Side-chain changes in a minibinder against a VCBS repeat-containing protein

The binder covered a surface of strands and adjoining loops on a VCBS repeat-containing protein from Pseudomonadaceae, where aromatic side chains lay among charged and polar ones. All structures and effects on binding described here came from computational prediction, not from laboratory measurement.

Target sequence: MKLPIVLLMLASFNSVAGEAEVCKGNKGVRSFLSEWREGGSVTDVLTTIQGSEMLRERGRVAYQADLNGDGNQDYIFESFDSQGSAKDRTFGIFIQCWGFLQFIGGDYFAGVEEIGSKNNGYNDVIFLSYQRDEWDEVIYAEGQTLTRSHVWSFNPGSGRYESGMD

Starting binder, 87 residues: MARKKTFADLYRALHEAGLRNMEIVEPDMPLEEKLEKLRDRKERLEKIKKEFEDSPENVEFVDILIETVELAIEYVERRIEEARRRR

Here is the predicted structure of the unmutated complex.
Amino acid sequence: MKLPIVLLMLASFNSVAGEAEVCKGNKGVRSFLSEWREGGSVTDVLTTIQGSEMLRERGRVAYQADLNGDGNQDYIFESFDSQGSAKDRTFGIFIQCWGFLQFIGGDYFAGVEEIGSKNNGYNDVIFLSYQRDEWDEVIYAEGQTLTRSHVWSFNPGSGRYESGMD
Amino acid sequence: MARKKTFADLYRALHEAGLRNMEIVEPDMPLEEKLEKLRDRKERLEKIKKEFEDSPENVEFVDILIETVELAIEYVERRIEEARRRR
Repeated sequence: MKLPIVLLMLASFNSVAGEAEVCKGNKGVRSFLSEWREGGSVTDVLTTIQGSEMLRERGRVAYQADLNGDGNQDYIFESFDSQGSAKDRTFGIFIQCWGFLQFIGGDYFAGVEEIGSKNNGYNDVIFLSYQRDEWDEVIYAEGQTLTRSHVWSFNPGSGRYESGMD
Repeated sequence: MARKKTFADLYRALHEAGLRNMEIVEPDMPLEEKLEKLRDRKERLEKIKKEFEDSPENVEFVDILIETVELAIEYVERRIEEARRRR
């Protein structure tokens, strides 16, 4: 299982600031949702590094909300370019920064279950992951995939969302 | 006499100027319209930069926003040129 190229690169960068300064973190990396539309809700995340040519990751906006109360819409993006040995997709959390998106956390999940209460100025994000048997196969119960919830909370010390309990 | 402007002052100015979401993220807008809106956004950011010129840390952030808009303008200009070549 591997992360997509763009999200893998974003996951390698560390935020350096607290909650109010997320938008001032990693100044050389900026992301955007694509203006290109083909096939309905599919969109791309476009990322530039140090002003370089835009790198493209195809996917969709899985959730859209104001996660940090700044009046801007933030995005949770599901990548279609990540491929593992299972049903998982890479999800990324992007904060709107008055003209660019700042990536502040991501991992492999089955989906976004819901948005929780605010902690440190940011809403928790409750992700789902697929439960698997001893052969790494997705478990079904009554014809439905079994999933479990993961609460991801903003950590002001790292400037990123992180799992609170694993 | 003049009060030192804070990041909260800058964020309020950005909100009041309607500079929350960047127009290139809207999937249905025609490219030429996106370009016009991006140029207008750059003009509004330049005005805000002048308003905050006595605050270096605020200017630094506004410069990041202006640079970002310039990159988006270049991207949209390339997309418009690509569309012309296909016709």

At the start, binder Tyr11 and Leu14 in helix 1 and Phe61 and Leu65 in helix 3 gathered around target Trp98. The loop after helix 1 lay against target Phe32 and Leu33.

Trial 1 made Arg20→Leu in that loop and Phe61→Val in helix 3. The predicted interface was far worse than that of the starting design. Phe61 had rested against target Cys23, Lys24 and Trp98, while Arg20 had only grazed the target. The variant could not be placed reliably, so lost aromatic packing was just one possible cause.

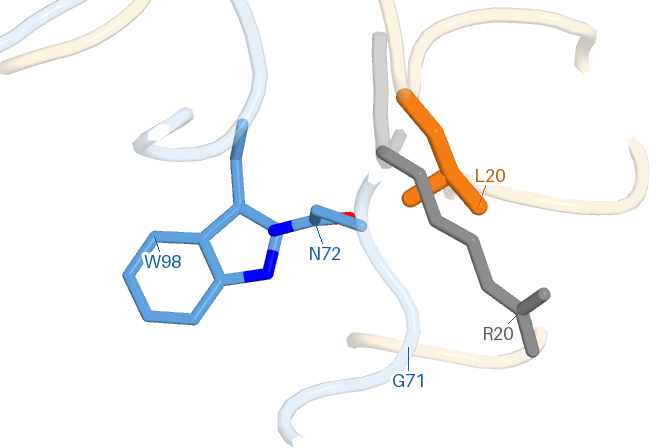
Arg20→Leu near target Gly71, Asn72 and Trp98, with the old side chain gray, the new one orange and target residues blue. These views use one predicted model apiece and draw its polar contacts as dashes; the text follows the consensus of the predictions, so the two can differ.

Trial 2 paired Val25→Leu with Phe61→Tyr. Modeling suggested that the binder retained about the same affinity. In the loop, Leu25 added contact with target Phe32 and a backbone hydrogen bond with Glu35. Tyr61 exchanged target Trp98 for Phe100 and hydrogen-bonded to the Cys97 backbone. Gains and losses may have cancelled, and neither change was kept.

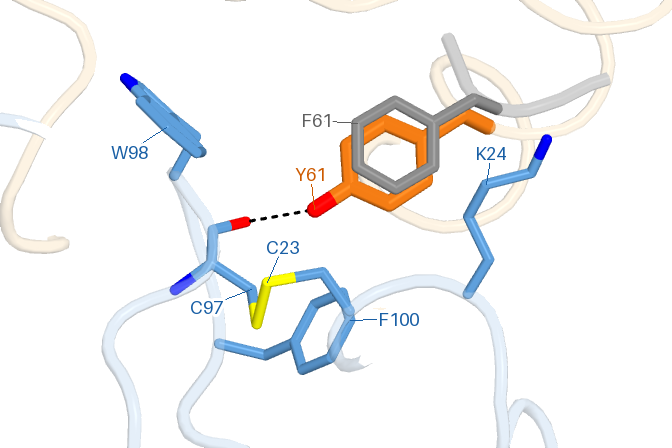
Phe61→Tyr among target Cys23, Lys24, Cys97, Trp98 and Phe100.

Trial 3 combined Leu14→Val, Val25→Leu and Phe61→Leu. With these changes, the starting design was expected to remain the better binder. No dependable placement emerged, but shrinking both Leu14 and Phe61 plausibly left target Trp98 less well covered.

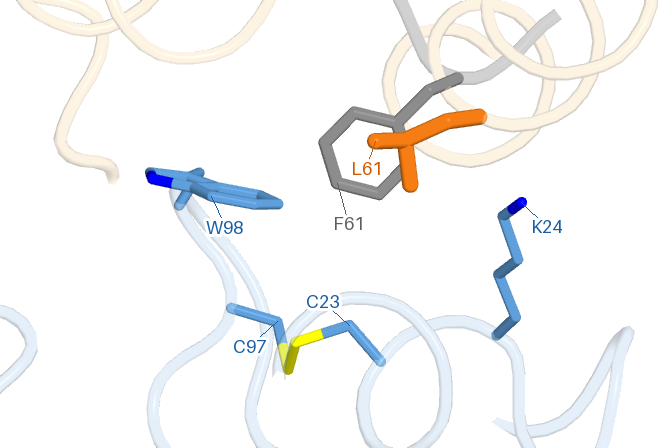
Phe61→Leu beside target Cys23, Lys24 and Trp98.

Trial 4 made Val25→Leu and Arg39→Glu. Predicted binding surpassed that of the starting design, and both changes were carried forward. Val25 had touched target Leu33, whereas Leu25 reached Phe32 and again bonded to the Glu35 backbone. Position 39 in helix 2 had no lasting target contact in either form. The contacts pointed to the longer leucine, although a charge effect from Glu39 could not be excluded.

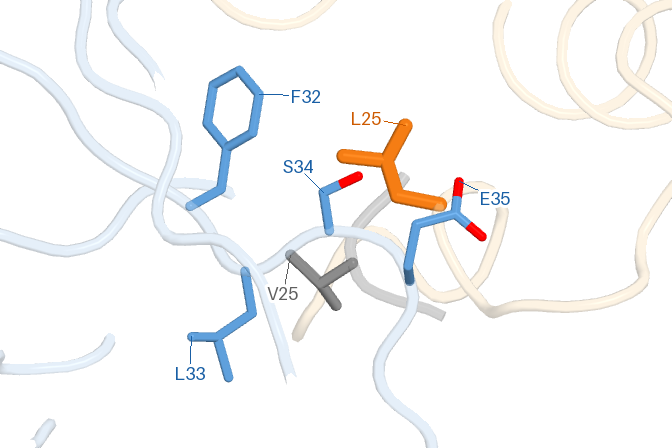
Val25→Leu along target Phe32 to Glu35, with the old binder overlaid on the new pose.

Trial 5 introduced Pro27→Gln in the loop and Ala72→Leu in helix 3. Modeled engagement of the target intensified, making this the best design so far. Gln27 gave up most of proline's contact with target Glu35, Trp36 and Arg37, but binder Glu23 gained a hydrogen bond to target Gln96. Leu72, like alanine, met target Phe32, and its larger nonpolar surface may have covered the ring better.

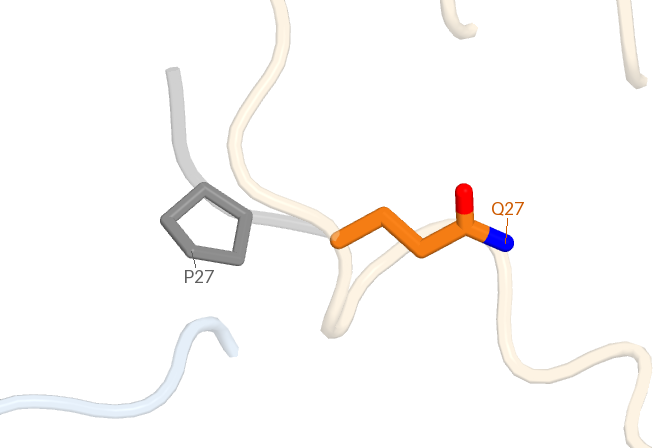
Pro27→Gln, with the old binder overlaid on the new pose.

Trial 6 tested Leu14→Ile, Glu23→Gln and Glu67→Asp. The computed interface was far worse than that of the best design so far. The binder shifted, with Ile14 still on target Trp98, but Gln23 lost the bond to target Gln96. In helix 3, Asp67 lost glutamate's salt bridge with target Arg30, perhaps because aspartate holds the same charge on a shorter arm.

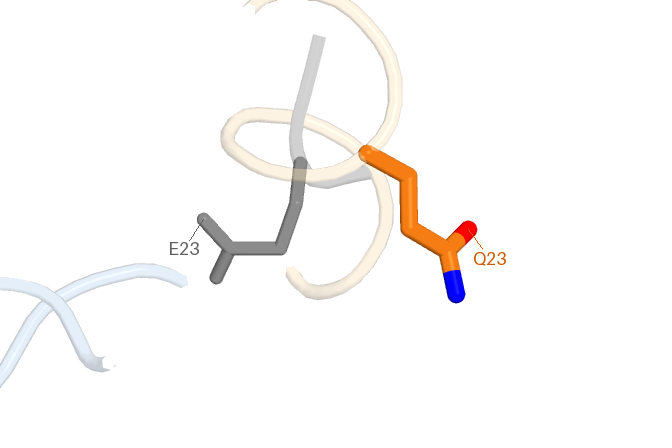
Glu23→Gln, with the earlier binder superimposed on the new pose.

Trial 7 made Leu25→Val, Glu26→Asp and Ile64→Glu. Modeling suggested that the binder lost affinity. Val25 no longer reached target Phe32, and Asp26 touched target Trp36 without the former hydrogen bond. In helix 3, Glu64 formed salt bridges with target Lys27 and Arg30 but lost isoleucine's contact with Phe100. The new charge pairs apparently did not repay these losses.

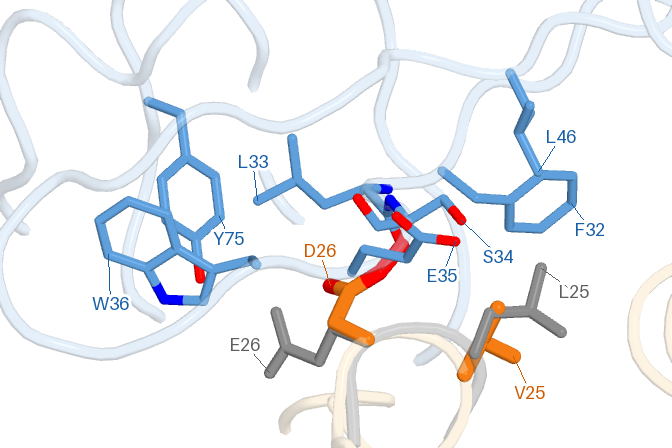
Glu26→Asp and Leu25→Val beside target Phe32 to Trp36.

Trial 8 paired Glu26→Pro with Leu72→Ala. The best design so far was predicted to remain much the better binder. Glu26 had contacted target Leu33 and Trp36, and Leu72 had met target Phe32, but neither replacement held a steady contact. Proline lacks glutamate's hydrogen-bonding side chain and alanine lacks leucine's reach, so either could have contributed.

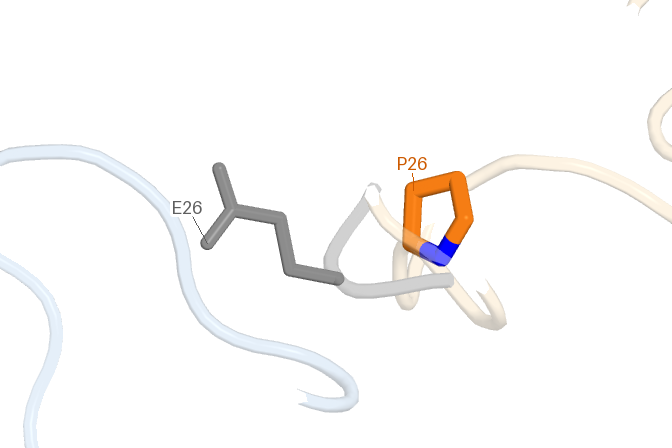
Glu26→Pro, with the old binder laid over the new pose.

Trial 9 combined Tyr11→Phe, Arg20→Leu and Thr68→Met. Predicted binding trailed far behind that of the best design so far. Tyr11 and Arg20 had touched target Trp98, with Arg20 also bonding to the target Gly71 backbone. Thr68 in helix 3 had hydrogen-bonded to target Arg30 and nestled against Phe32 and Phe100. Lost polar bonds or crowding by methionine were plausible causes, but the variant had no reliable placement to inspect.

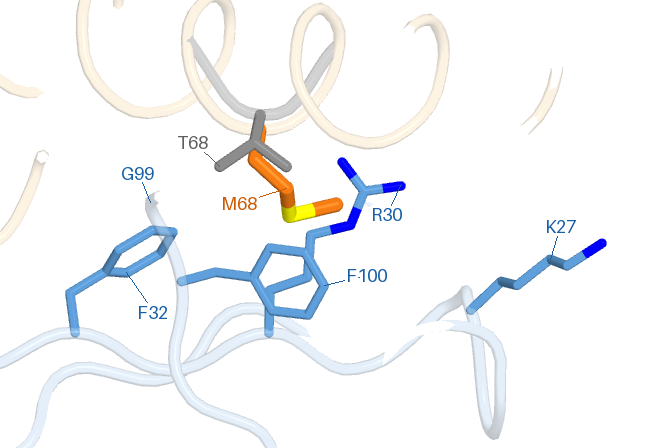
Thr68→Met near target Arg30, Phe32 and Phe100, with the variant laid onto the earlier pose.

Trial 10 made Leu14→Phe, Glu23→Gln and Met29→Ala. Computed engagement of the target waned sharply, and the binder sat differently. Despite its size, Phe14 only brushed target Trp98, suggesting a poorer fit than leucine. Gln23 again lacked the bond to target Gln96, and Ala29 in the loop lost a marginal contact with target Glu35.

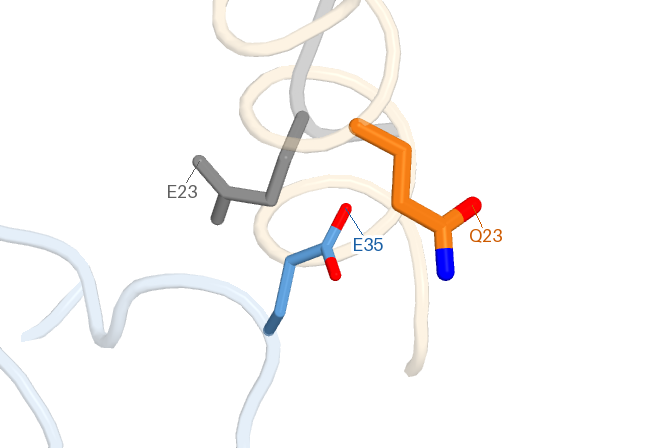
Glu23→Gln near target Glu35, with the old binder overlaid on the new pose.

Trial 11 placed Glu57→Gln and Glu60→Trp in helix 3. The predicted interface was worse than that of the best design so far. Gln57 lost a faint contact with target Lys24. Trp60 lay against target Lys24 and Lys27, replacing a salt bridge to Lys27. Removing two negative charges beside these lysines may have cost more than the ring supplied.

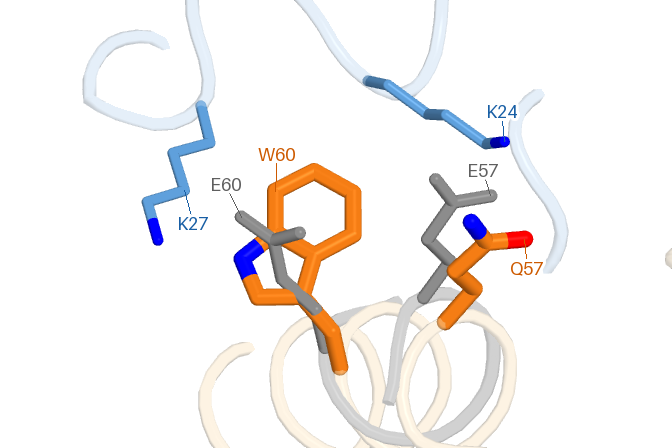
Glu60→Trp and Glu57→Gln with target Lys24 and Lys27.

Trial 12 introduced Tyr11→Met, Met22→Tyr and Lys34→Glu. Modeling suggested a large gain in affinity, and all three were carried forward. Flexible Met11 kept the contact with target Trp98, and Tyr22 in the loop settled against target Gly99, which methionine had only skimmed. Glu34 in helix 2 gave up a salt bridge with target Glu35. The binder shifted, letting its Ile24 meet target Phe32 and form a backbone hydrogen bond with Leu33. This strand-like pairing may explain the gain, though no single change could be credited.

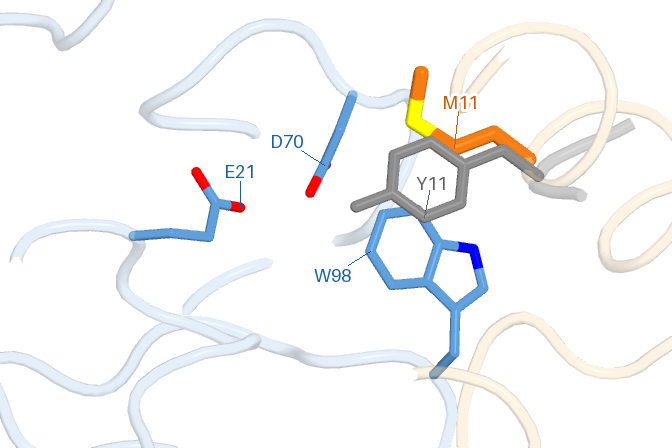
Tyr11→Met near target Glu21, Asp70 and Trp98.

Trial 13 made Asn21→Met and Gln27→Lys in the loop. The best design so far was expected to stay the better binder. Met21 preserved contact with target Gln96, and Lys27 leaned more fully on target Trp36. However, binder Ile24 lost its backbone bond with target Glu35, and binder Glu26 its salt bridge with target Arg56, suggesting that the changes had disturbed their neighbors.

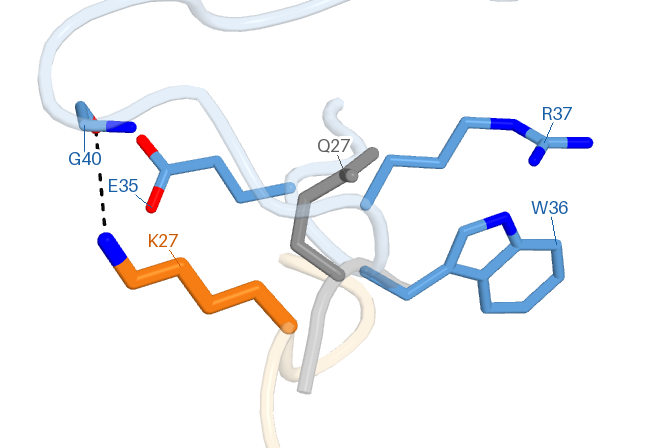
Gln27→Lys near target Glu35, Trp36 and Arg37, with the old binder overlaid on the new pose.

Trial 14 combined Leu14→Pro, Tyr22→Glu and Glu23→Leu. Predicted binding fell far short of that of the best design so far. Glu22 hydrogen-bonded to target Tyr75 and Gln96, and Leu23 took over the contact with target Gly99. Yet the binder shifted, Pro14 left target Trp98, and binder Ile24 left target Phe32. Proline, lacking a backbone hydrogen-bond donor, may also have distorted helix 1.

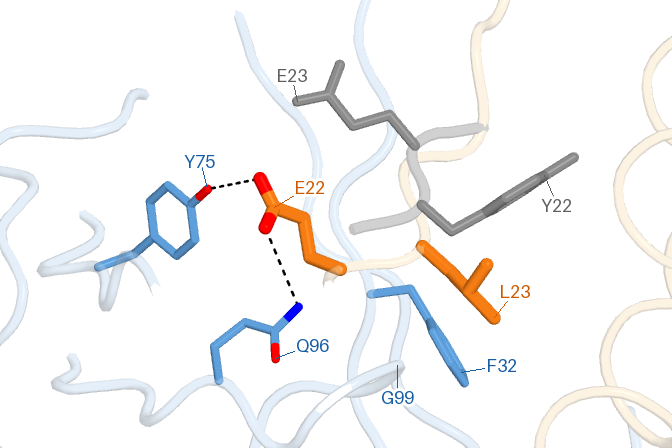
Glu23→Leu and Tyr22→Glu near target Tyr75, Gln96 and Gly99, with the old binder overlaid on the new pose.

Trial 15 tested Leu19→Arg and Ile24→Phe in the loop. Modeled engagement of the target weakened greatly. Position 19 remained on the fringe of target Trp98. Phe24 lost isoleucine's packing against target Phe32 and its backbone bonds with Leu33 and Glu35, so the ring was probably too bulky to let the backbones pair.

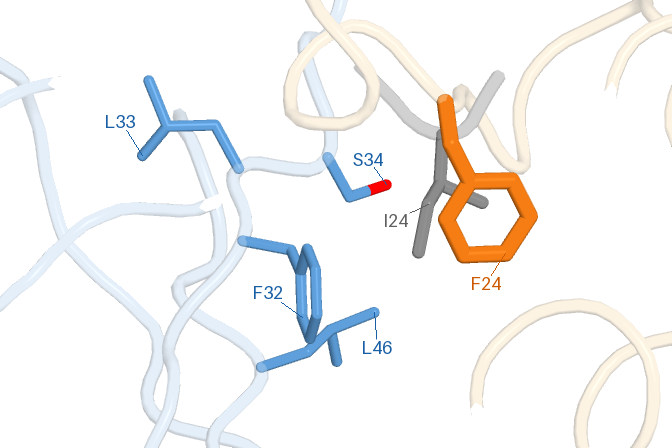
Ile24→Phe beside target Phe32, Leu33, Ser34 and Leu46.

Trial 16 made Glu74→Tyr and Tyr75→Phe in the binder's helix 3. The computed interface was far poorer than that of the best design so far. Position 74 lost a glancing contact with target Ser52. Binder Tyr75 had lain against target Leu46 and Met54 and hydrogen-bonded to Arg56, whereas Phe75 met Ser52, Glu53 and Met54 without that bond. Binder Glu26 also lost its salt bridge with target Arg56, so the hydroxyl may have helped organize this polar cluster.

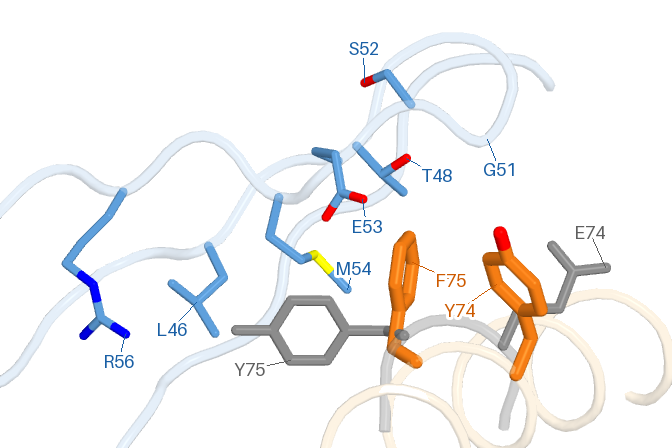
Tyr75→Phe and Glu74→Tyr near target Leu46, Ser52, Met54 and Arg56.

Trial 17 paired Leu25→Val with Leu72→Arg. Modeling suggested a large loss of affinity. Position 25 moved from target Glu35 to Trp36. Arg72 still touched target Phe32, but the binder shifted and its Ile24 lost both that ring and the backbone bond with target Leu33. A long, charged side chain may have suited this nonpolar spot poorly, though the valine could also have contributed.

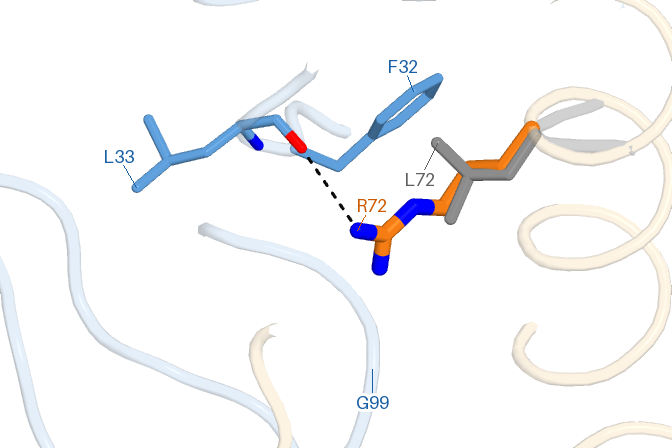
Leu72→Arg near target Phe32, Leu33 and Gly99, with the old binder overlaid on the new pose.

The best design overall came from trial 12 and carried Tyr11→Met, Met22→Tyr, Val25→Leu, Pro27→Gln, Lys34→Glu, Arg39→Glu and Ala72→Leu. Its interface was modeled with confidence, and it was predicted to bind far better than the start.

Final sequence: MARKKTFADLMRALHEAGLRNYEILEQDMPLEEELEKLEDRKERLEKIKKEFEDSPENVEFVDILIETVELLIEYVERRIEEARRRR

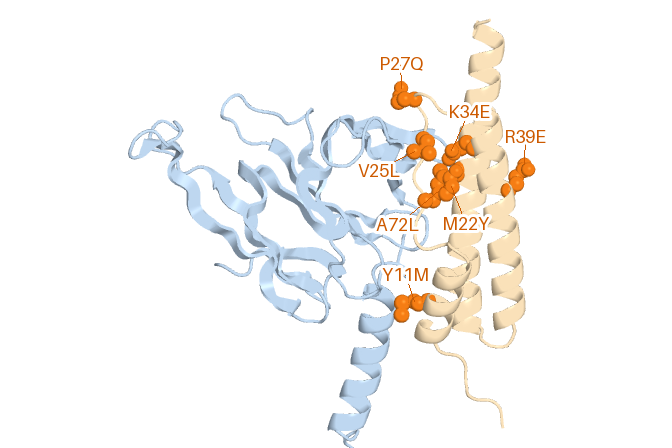
The final complex, with the target pale blue, the binder pale orange and side chains that differ from the start as orange spheres.

The predictions favored a binder that covered target Trp98, Phe100 and Phe32 with well-fitted, largely nonpolar side chains. Binder Phe7, Met11, Leu14, Phe61 and Leu65 surrounded the tryptophan, while binder Ile24, Ile64, Thr68 and Leu72 met the phenylalanines. The favored loop had tyrosine at 22, leucine at 25, and the Ile24 backbone paired with target Leu33 and Glu35. Around this core, it paid in the models to keep polar partners: binder Arg20 for the target Gly71 backbone, binder Glu67 for target Arg30, and binder Glu26 and Tyr75 for target Arg56.

Because every trial bundled changes, the cautions remained inferences. The predictions disfavored variants that replaced binder Leu14, shrank Phe61, enlarged Ile24, put charge at 64 or 72, or removed the hydroxyl at 75. New hydrogen bonds or salt bridges were not enough when contact with the target's aromatic rings was lost.